# Design review: a minibinder for a phosphoenolpyruvate-utilizing domain

The starting design was a 64-residue minibinder that rested its helix, first strand and a loop against a mostly helical face of the target, a phosphoenolpyruvate-utilizing N-terminal domain-containing protein from Bacillota.

Target sequence: MITLSGKSVFGGVAIGKIAFYKRQEKQVRRYRVEDTEAEVARFEDAQETAIAQLGELYDKAMEDVGEANAAIFEVHQMMLMDLDYVDSIKNIITTQEVNAEYAVATTGDNFSRMFASMDDAYMQGRAADVKDVSDRLLGILSDAGESGVVADEPVIVAAD

Starting design: GREEFEYRINGITLTVIIEDDHATVRVYNEDTGRRRVVRFEVPRLPDVEDKAFLAVLKAMRALQ

The predicted pose of the binder on its target:
């Protein structure tokens, strides 16, 4: 059972609820990788895929609900392209020699907590956007990386 | 146009100035007295608060 207390950027809240309530909680596993360059490349492929997915969502939202409601997908694309968010993920992969999923989850939690701690309601709400982008990347990576790797102990990347 | 926002996070005060597609983020750490200024371009977006969000995100390294 997945309970969502989310904010919708679309006018189609019912559609969003249906999609979210079927999503199973994913446990993010931490494991060492030998070839960190290949792991960064795997992350970069997921990054490109996420940008393309968000572009499709933007185009559809522009047709269905208009620019104001579609803008969030463009913001999510921008997060993926030129910000410290991406470099933080890559640095965790290379310096800790860990899988991309762990790096994405760790970075997402850290950045999301930072925004949630700001004294502004708009910025506090952006913590959900950081999480949504991170979850999109995790979903893409999990689909590509599920072959042959199963951790017995889940790693919960939680803020203190 | 020019829009100015002020945010606080723990002991840090952020002043974000958005002028069209440019952002200036002034960072003041109240605990250390350190001040930093980061300037960069932000994407063209219809909502200036979304520009401020991306400006803060891009300046995240300067926060600590």
């Amino acid at each position: 059972m997945i309970t969502l207390s989310g904010k919708s950027v679309f006018g189609g809240v019912a559609i969003g609820k249906i999609a979210f309530y079927k999503r199973q909680e994913k446990q993010v596993r931490r494991y060492r990788v030998e070839d960190t360059e290949a792991e960064v490349a795997r992350f970069e492929d997921a990054q490109e895929t996420a940008i393309a997915q968000l572009g499709e969502l933007y185009d559809k939202a522009m047709e269905d609900v208009g620019e104001a409601n579609a803008a969030i997908f463009e913001v999510h694309q921008m997060m993926l392209m030129d910000l410290d968010y991406v470099d933080s993920i890559k640095n965790i992969i290379t310096t800790q020699e860990v899988n991309a999923e762990y790096a994405v989850a760790t970075t997402g939690d850290n950045f999301s907590r930072m925004f949630a701690s700001m004294d502004d309601a708009y910025m506090q709400g952006r913590a959900a956007d950081v999480k949504d982008v991170s979850d999109r990347l995790l979903g893409i990576l999990s689909d590509a990386g599920e072959s042959g790797v199963v951790a017995d102990e889940p790693v919960i990347v939680a803020a203190d | 146009g020019r829009e100015e926002f002020e945010y606080r996070i723990n002991g840090i005060t952020l002043t974000v100035i958005i002028e069209d597609d440019h952002a200036t983020v002034r960072v003041y750490n109240e605990d250390t007295g350190r001040r930093r200024v980061v300037r960069f371009e932000v994407p063209r977006l219809p909502d200036v608060e979304d520009k401020a969000f991306l400006a803060v995100l891009k300046a995240m390294r300067a926060l600590q």

Below, residues numbered up to 64 are the binder's, and all higher numbers are the target's. The binder's helix laid F53, V56, L57 and M60 across a hydrophobic patch that included the target's M79, F111, F115 and M118. At the acidic rim, R8 met D119 and R61 met D84.

All structures and binding effects were computed, not measured, and may be mistaken. Each step began from the working design, the best so far, and swaps carried forward only where stated.

## Step 1: Y7→V, R8→S, M60→Y

Y7 had touched M118, D120 and M123, R8 had paired with D119, and M60 had rested on F111, M114 and F115. The predicted verdict was much weaker binding. V7 reached only D120, S8 kept the backbone hydrogen bonds without the salt bridge, and Y60 missed F115. Any of these losses could have contributed.

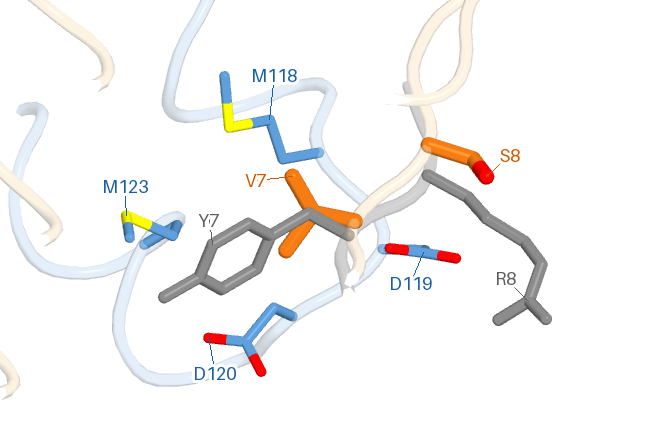
Y7→V and R8→S near M118, D119, D120 and M123, with old side chains gray, new ones orange and target residues blue. Dashes in these pictures mark polar contacts in a single prediction; a bond that most other predictions lack is treated as absent in the text.

## Step 2: Y7→D, L54→Y

Y7 had covered M118, D120 and M123, while L54 lay against M78. With these swaps, the binder was predicted to fall far behind the working design. Y54 added L83 and D7 found backbone partners, but R8 lost its backbone bonds to D119. Placing a negative charge beside D119 probably disturbed that pairing.

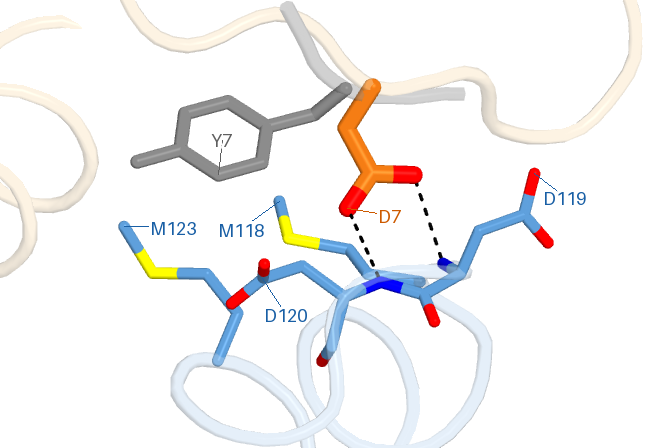
Y7→D beside the target's M118, D119, D120 and M123.

## Step 3: A52→M, V56→I

A52 had grazed M123, and V56 had sat on F115 and M118. I read the prediction as a loss for binding. I56 added M123 and salt bridges formed elsewhere, while E49 and D50 lost backbone hydrogen bonds to Y122. These mixed changes offered no clear explanation.

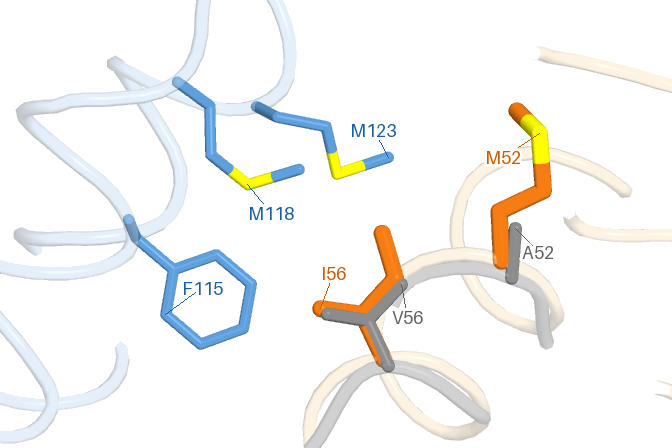
V56→I and A52→M near the target's F115, M118 and M123.

## Step 4: E49→W, F53→I, M60→F

E49 had contacted Y122, F53 had nestled among V75, M79, F115, M123, R126 and V130, and M60 had met F111, M114 and F115. Computed binding worsened sharply. The binder could not be placed reliably, so the cause stayed uncertain, though isoleucine may have underfilled the ring's pocket.

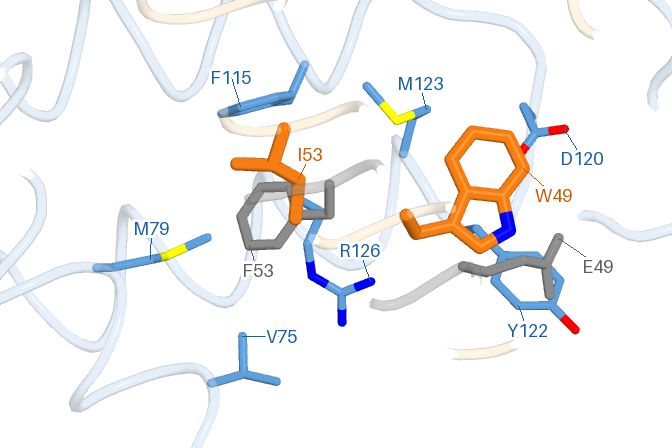
F53→I and E49→W with the target's V75, M79, F115, Y122 and M123.

## Step 5: F53→I, R61→Y, L63→F

F53 had filled that pocket, R61 had formed a salt bridge with D84, and L63 had touched M114. This variant was predicted to underperform the working design by a wide margin. Again no dependable placement emerged. F53→I was common to both cases, making it a suspect, but it was never tried alone.

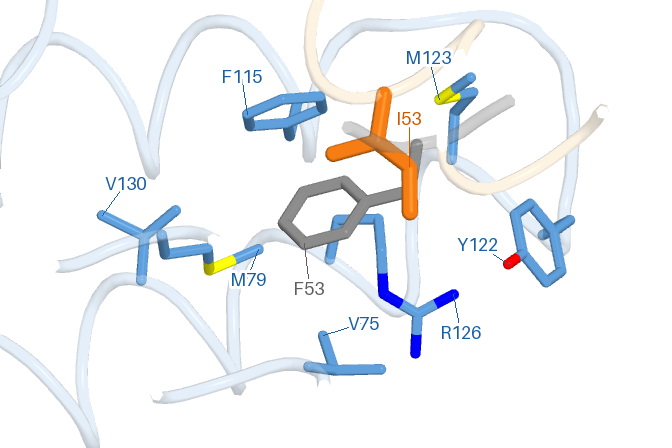
F53→I among the target's V75, M79, F115, M123, R126 and V130.

## Step 6: D50→M, V56→Y

D50 had touched V75 and hydrogen-bonded to Y122, while V56 faced F115 and M118. As I saw it, the pair was a large predicted loss. The model gave no trustworthy arrangement to inspect. Methionine could not replace aspartate's polar group, and tyrosine may have crowded the valine's site.

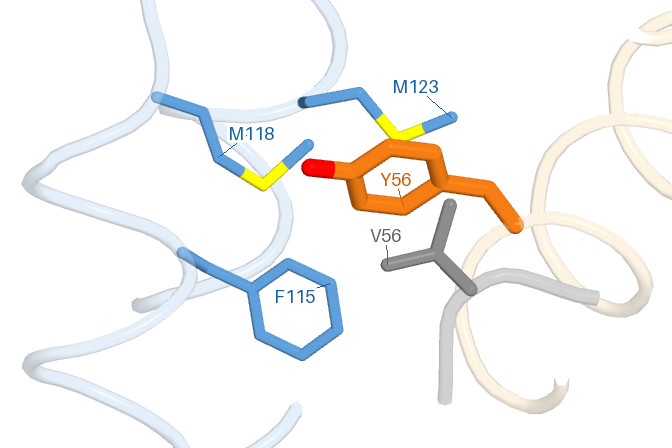
V56→Y beside the target's F115, M118 and M123.

## Step 7: E49→R, L57→F

E49 had leaned on Y122 with a backbone hydrogen bond, and L57 had touched M79, L83, F111 and F115. Predicted binding improved greatly, and both swaps entered the working design.

F57 gave up L83 but added D82, Y85 and V130, while R49 stayed against Y122 without the hydrogen bond. K58 also gained a salt bridge to D82. The larger, flat ring probably filled this aromatic-lined hollow better than leucine, although neither swap was isolated.

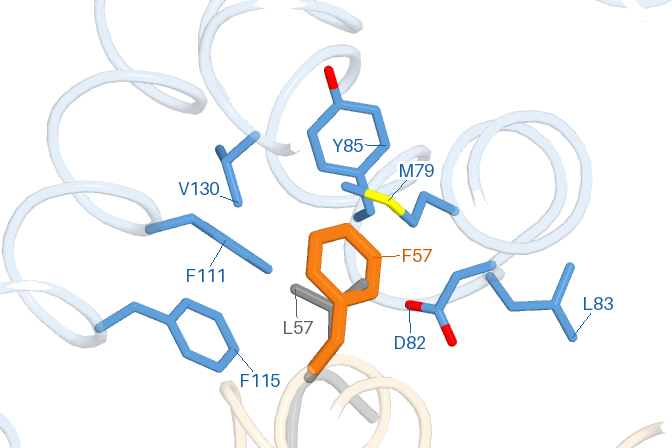
L57→F among the target's M79, D82, L83, Y85, F111, F115 and V130.

## Step 8: Y7→L, N10→G, F57→I

Y7 had touched M118, D120 and M123, N10 had brushed S117, and F57 had reached Y85 and V130. With these swaps, modelled binding dropped far below that of the working design. L7 lost M118, G10 made no lasting contact, and I57 met only L83, F111 and F115. An underfilled hollow was one likely cost.

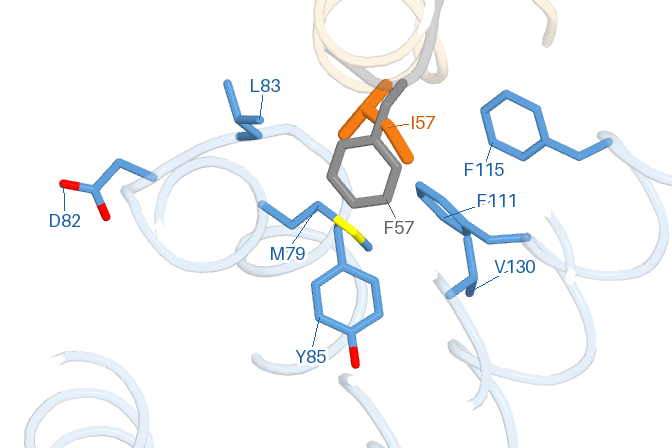
F57→I with the target's M79, L83, Y85, F111, F115 and V130.

## Step 9: F57→L, R61→Y

F57 had spanned its hollow, and R61 had formed salt bridges with D84 and D87. I took the computed result as a loss for binding. L57 retained only M79 and F115. Y61 picked up D82, Y85 and F111, which apparently did not make up for the missing phenylalanine and charge pairing.

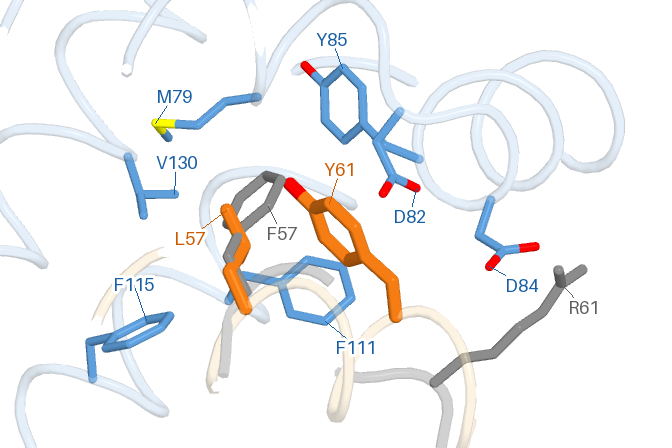
F57→L and R61→Y near the target's M79, D82, D84, Y85, F111 and F115.

## Step 10: D47→T, F53→Y, K58→R

D47 had skimmed Y122, F53 had occupied its pocket by M79 and F115, and K58 had paired with D82. The computed verdict was a steep decline. T47 made no stable contact, but Y53 kept the same neighbours and R58 kept the salt bridge. The contacts explained little, though burying tyrosine's hydroxyl may have been costly.

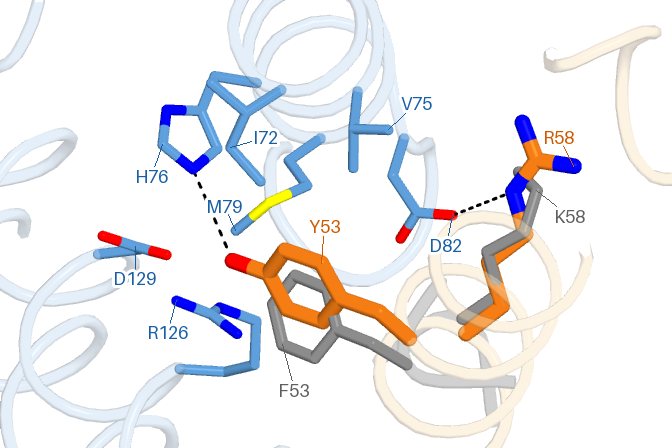
F53→Y and K58→R near the target's V75, M79, D82 and R126.

## Step 11: L14→K, P43→I, R61→S

L14 had grazed M118, P43 had rested on M78, and R61 had engaged D84 and D87. The resulting binder was predicted to trail the working design badly. K14 lost touch with the target, I43 kept M78, and S61 hydrogen-bonded to D84. Losing the salt bridges probably hurt, and lysine may have unsettled the binder's fold.

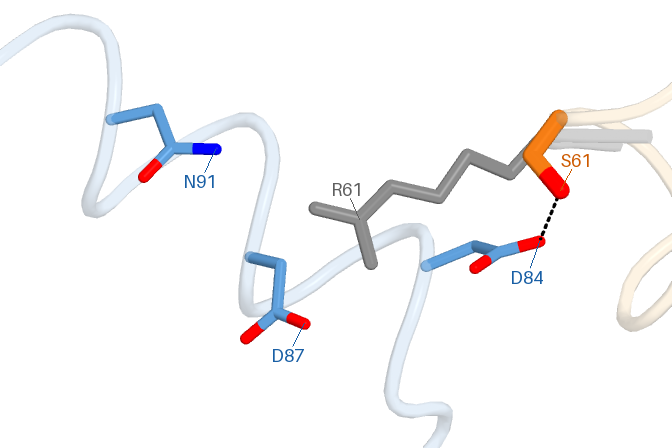
R61→S beside the target's D84, D87 and N91.

## Step 12: R8→P, F53→Y

R8 had bonded to D119 through the backbone, and F53 had touched V75, M79, F115, M123 and R126. To my eye, this was a heavy predicted loss. P8 lost those bonds, plausibly because proline has no backbone NH to donate. Y53 added D129 but again brought a hydroxyl into a largely nonpolar pocket.

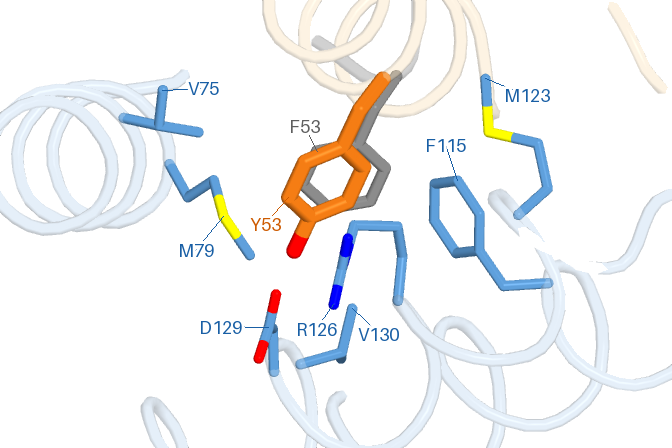
F53→Y among the target's V75, M79, F115, M123, R126 and D129.

## Step 13: Y7→M, I9→Y

Y7 had covered M118, D120 and M123, and I9 had touched M114, S117 and M118. Predicted binding held about steady, and neither swap was kept. Both new residues lost M118, but the binder's L14 settled against it, perhaps compensating.

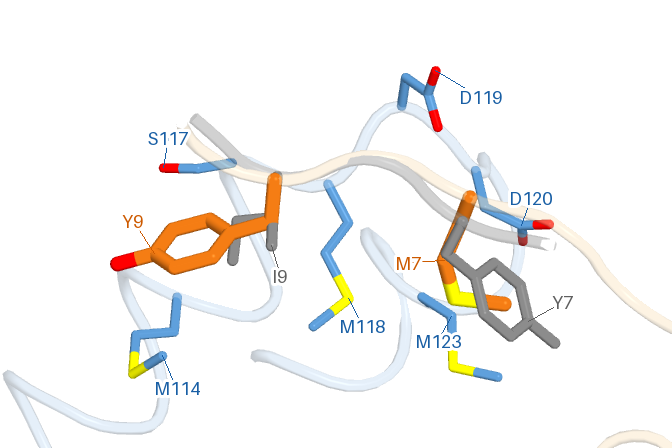
Y7→M and I9→Y near the target's M114, S117, M118, D120 and M123.

## Step 14: R8→Y, L45→Y, R61→M

R8 had held D119, L45 had touched V75, and R61 had paired with D84 and D87. With these swaps, the binder was expected to bind far less well than the working design. Y8 preserved the backbone bonds, Y45 added E74, and M61 lay against D84, Y85 and F111. The vanished salt bridges were a plausible cause, alongside F57 losing V130.

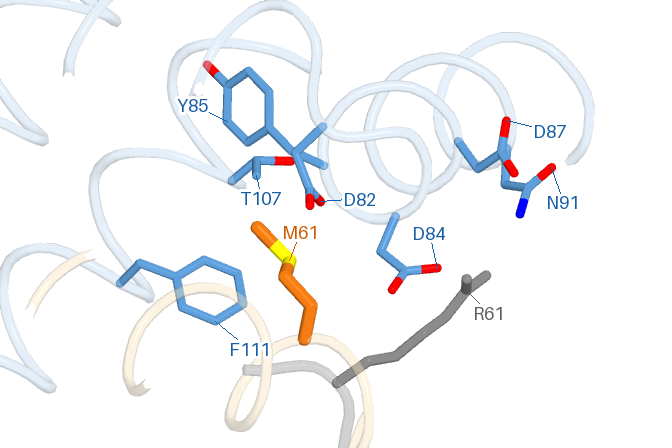
R61→M with the target's D84, Y85, D87 and F111.

## Step 15: A52→V, L54→E, K58→R

A52 had brushed M123, L54 had covered V75 and M78, and K58 had paired with D82. I judged this a large loss in modelled binding. No reliable complex emerged, but setting a charged glutamate against valine and methionine was a likely liability.

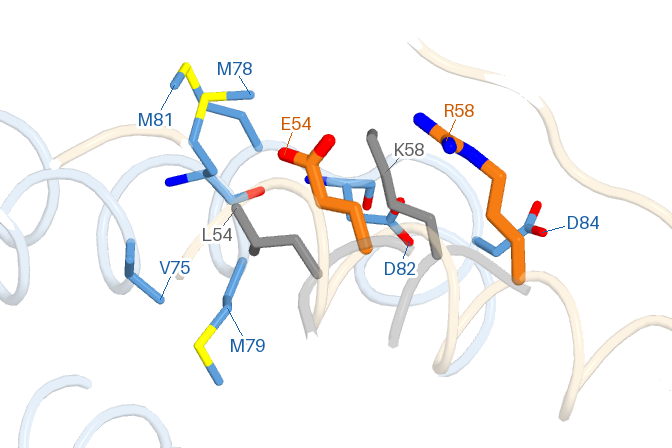
L54→E and K58→R laid onto the earlier design's pose, near the target's V75, M78 and D82.

## Step 16: I9→V, K58→A, A59→S

I9 had touched M114, S117 and M118, K58 had paired with D82, and A59 had no regular partner. The predicted verdict was improved binding, and all three swaps joined the working design.

V9 kept the same neighbours, A58 gave up the salt bridge, and S59 lightly touched D84. Meanwhile, M60 and R61 gained backbone hydrogen bonds to D84. The helix end may have seated better there, though no single swap could be credited.

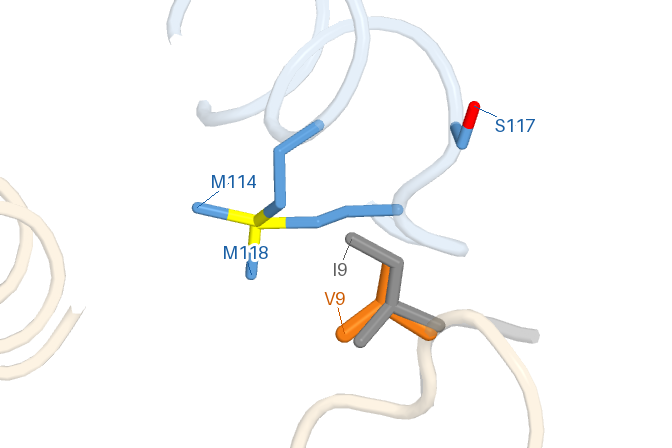
I9→V beside the target's M114, S117 and M118.

## Step 17: L54→S, V56→M, R61→V

L54 had rested on V75 and M78, V56 on F115 and M118, and R61 had engaged D84 and D87. This binder was predicted to fall well short of the working design. It shifted on the target, bringing S54 to F111 and V61 to R126 and leaving M56 without a steady partner. Removing hydrophobic and charged anchors together probably let it move.

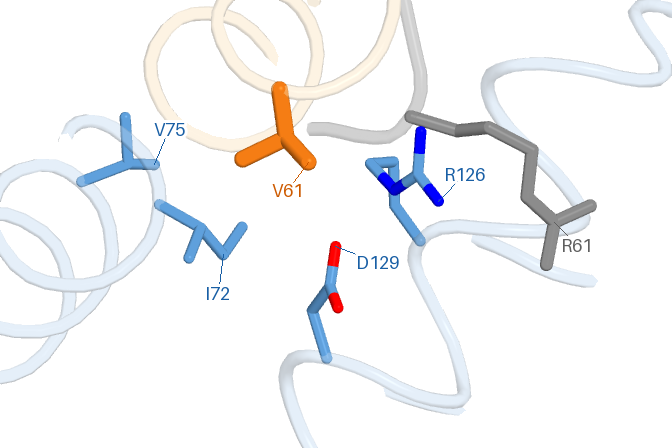
R61→V near the target's I72, V75, R126 and D129, with the old binder laid onto the new pose.

## Step 18: I12→V, R44→L

I12 had made no lasting contact, and R44 had only grazed E74. I saw a non-event for predicted binding, and the swaps were dropped. V12 stayed clear and L44 merely brushed E67, suggesting that both positions were peripheral.

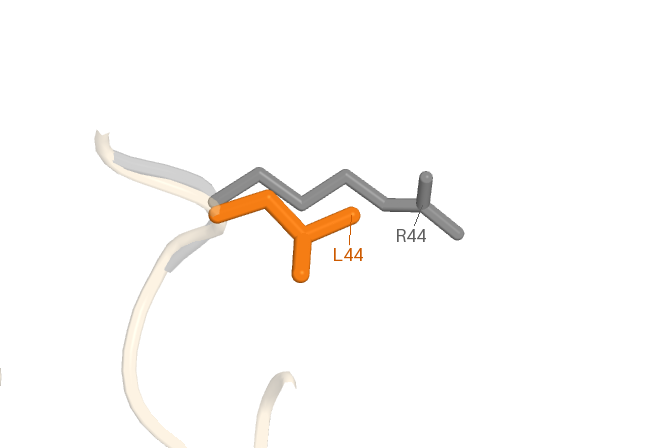
R44→L, with no target residue close enough to draw.

## Step 19: E3→H, D21→E

Neither E3 nor D21 had consistently touched the target. Computed binding stayed about level, and the working design stood. H3 and E21 were equally uninvolved, which probably explained the result.

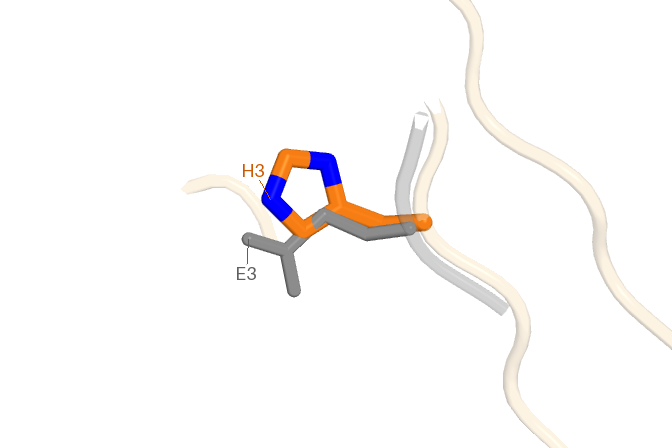
E3→H, with no target residue near enough to show.

## The final design and what this target wants

The best design carried I9→V, E49→R, L57→F, K58→A and A59→S. It was predicted to bind far better than the start, with a confidently modelled interface.

Final design: GREEFEYRVNGITLTVIIEDDHATVRVYNEDTGRRRVVRFEVPRLPDVRDKAFLAVFASMRALQ

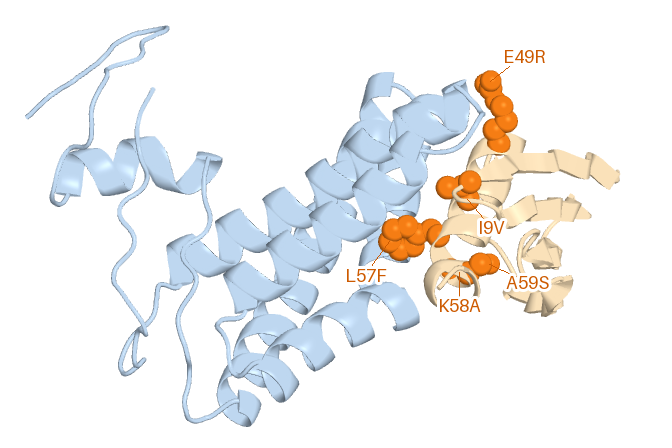
The final complex, with the target pale blue, the binder pale orange and side chains that differ from the start as orange spheres.

Because every step combined swaps, preferences at single positions remained inferences. The predictions favored phenylalanine at binder positions 53 and 57, against the target's patch around M79 and F115, flanked by nonpolar L54, V56 and M60. At the rim, they favored arginine at 61 for D84 and D87, a backbone at 8 able to bond with D119, and D50 hydrogen-bonding to Y122. Positions 7 and 9 tolerated some change among hydrophobic side chains, and the salt bridge from 58 appeared dispensable.

The predictions disfavored designs with isoleucine or tyrosine at 53, smaller side chains at 57, larger ones at 56, or an uncharged residue at 61. The same held for proline at 8, aspartate at 7 beside the target's D119, and polar replacements for L54.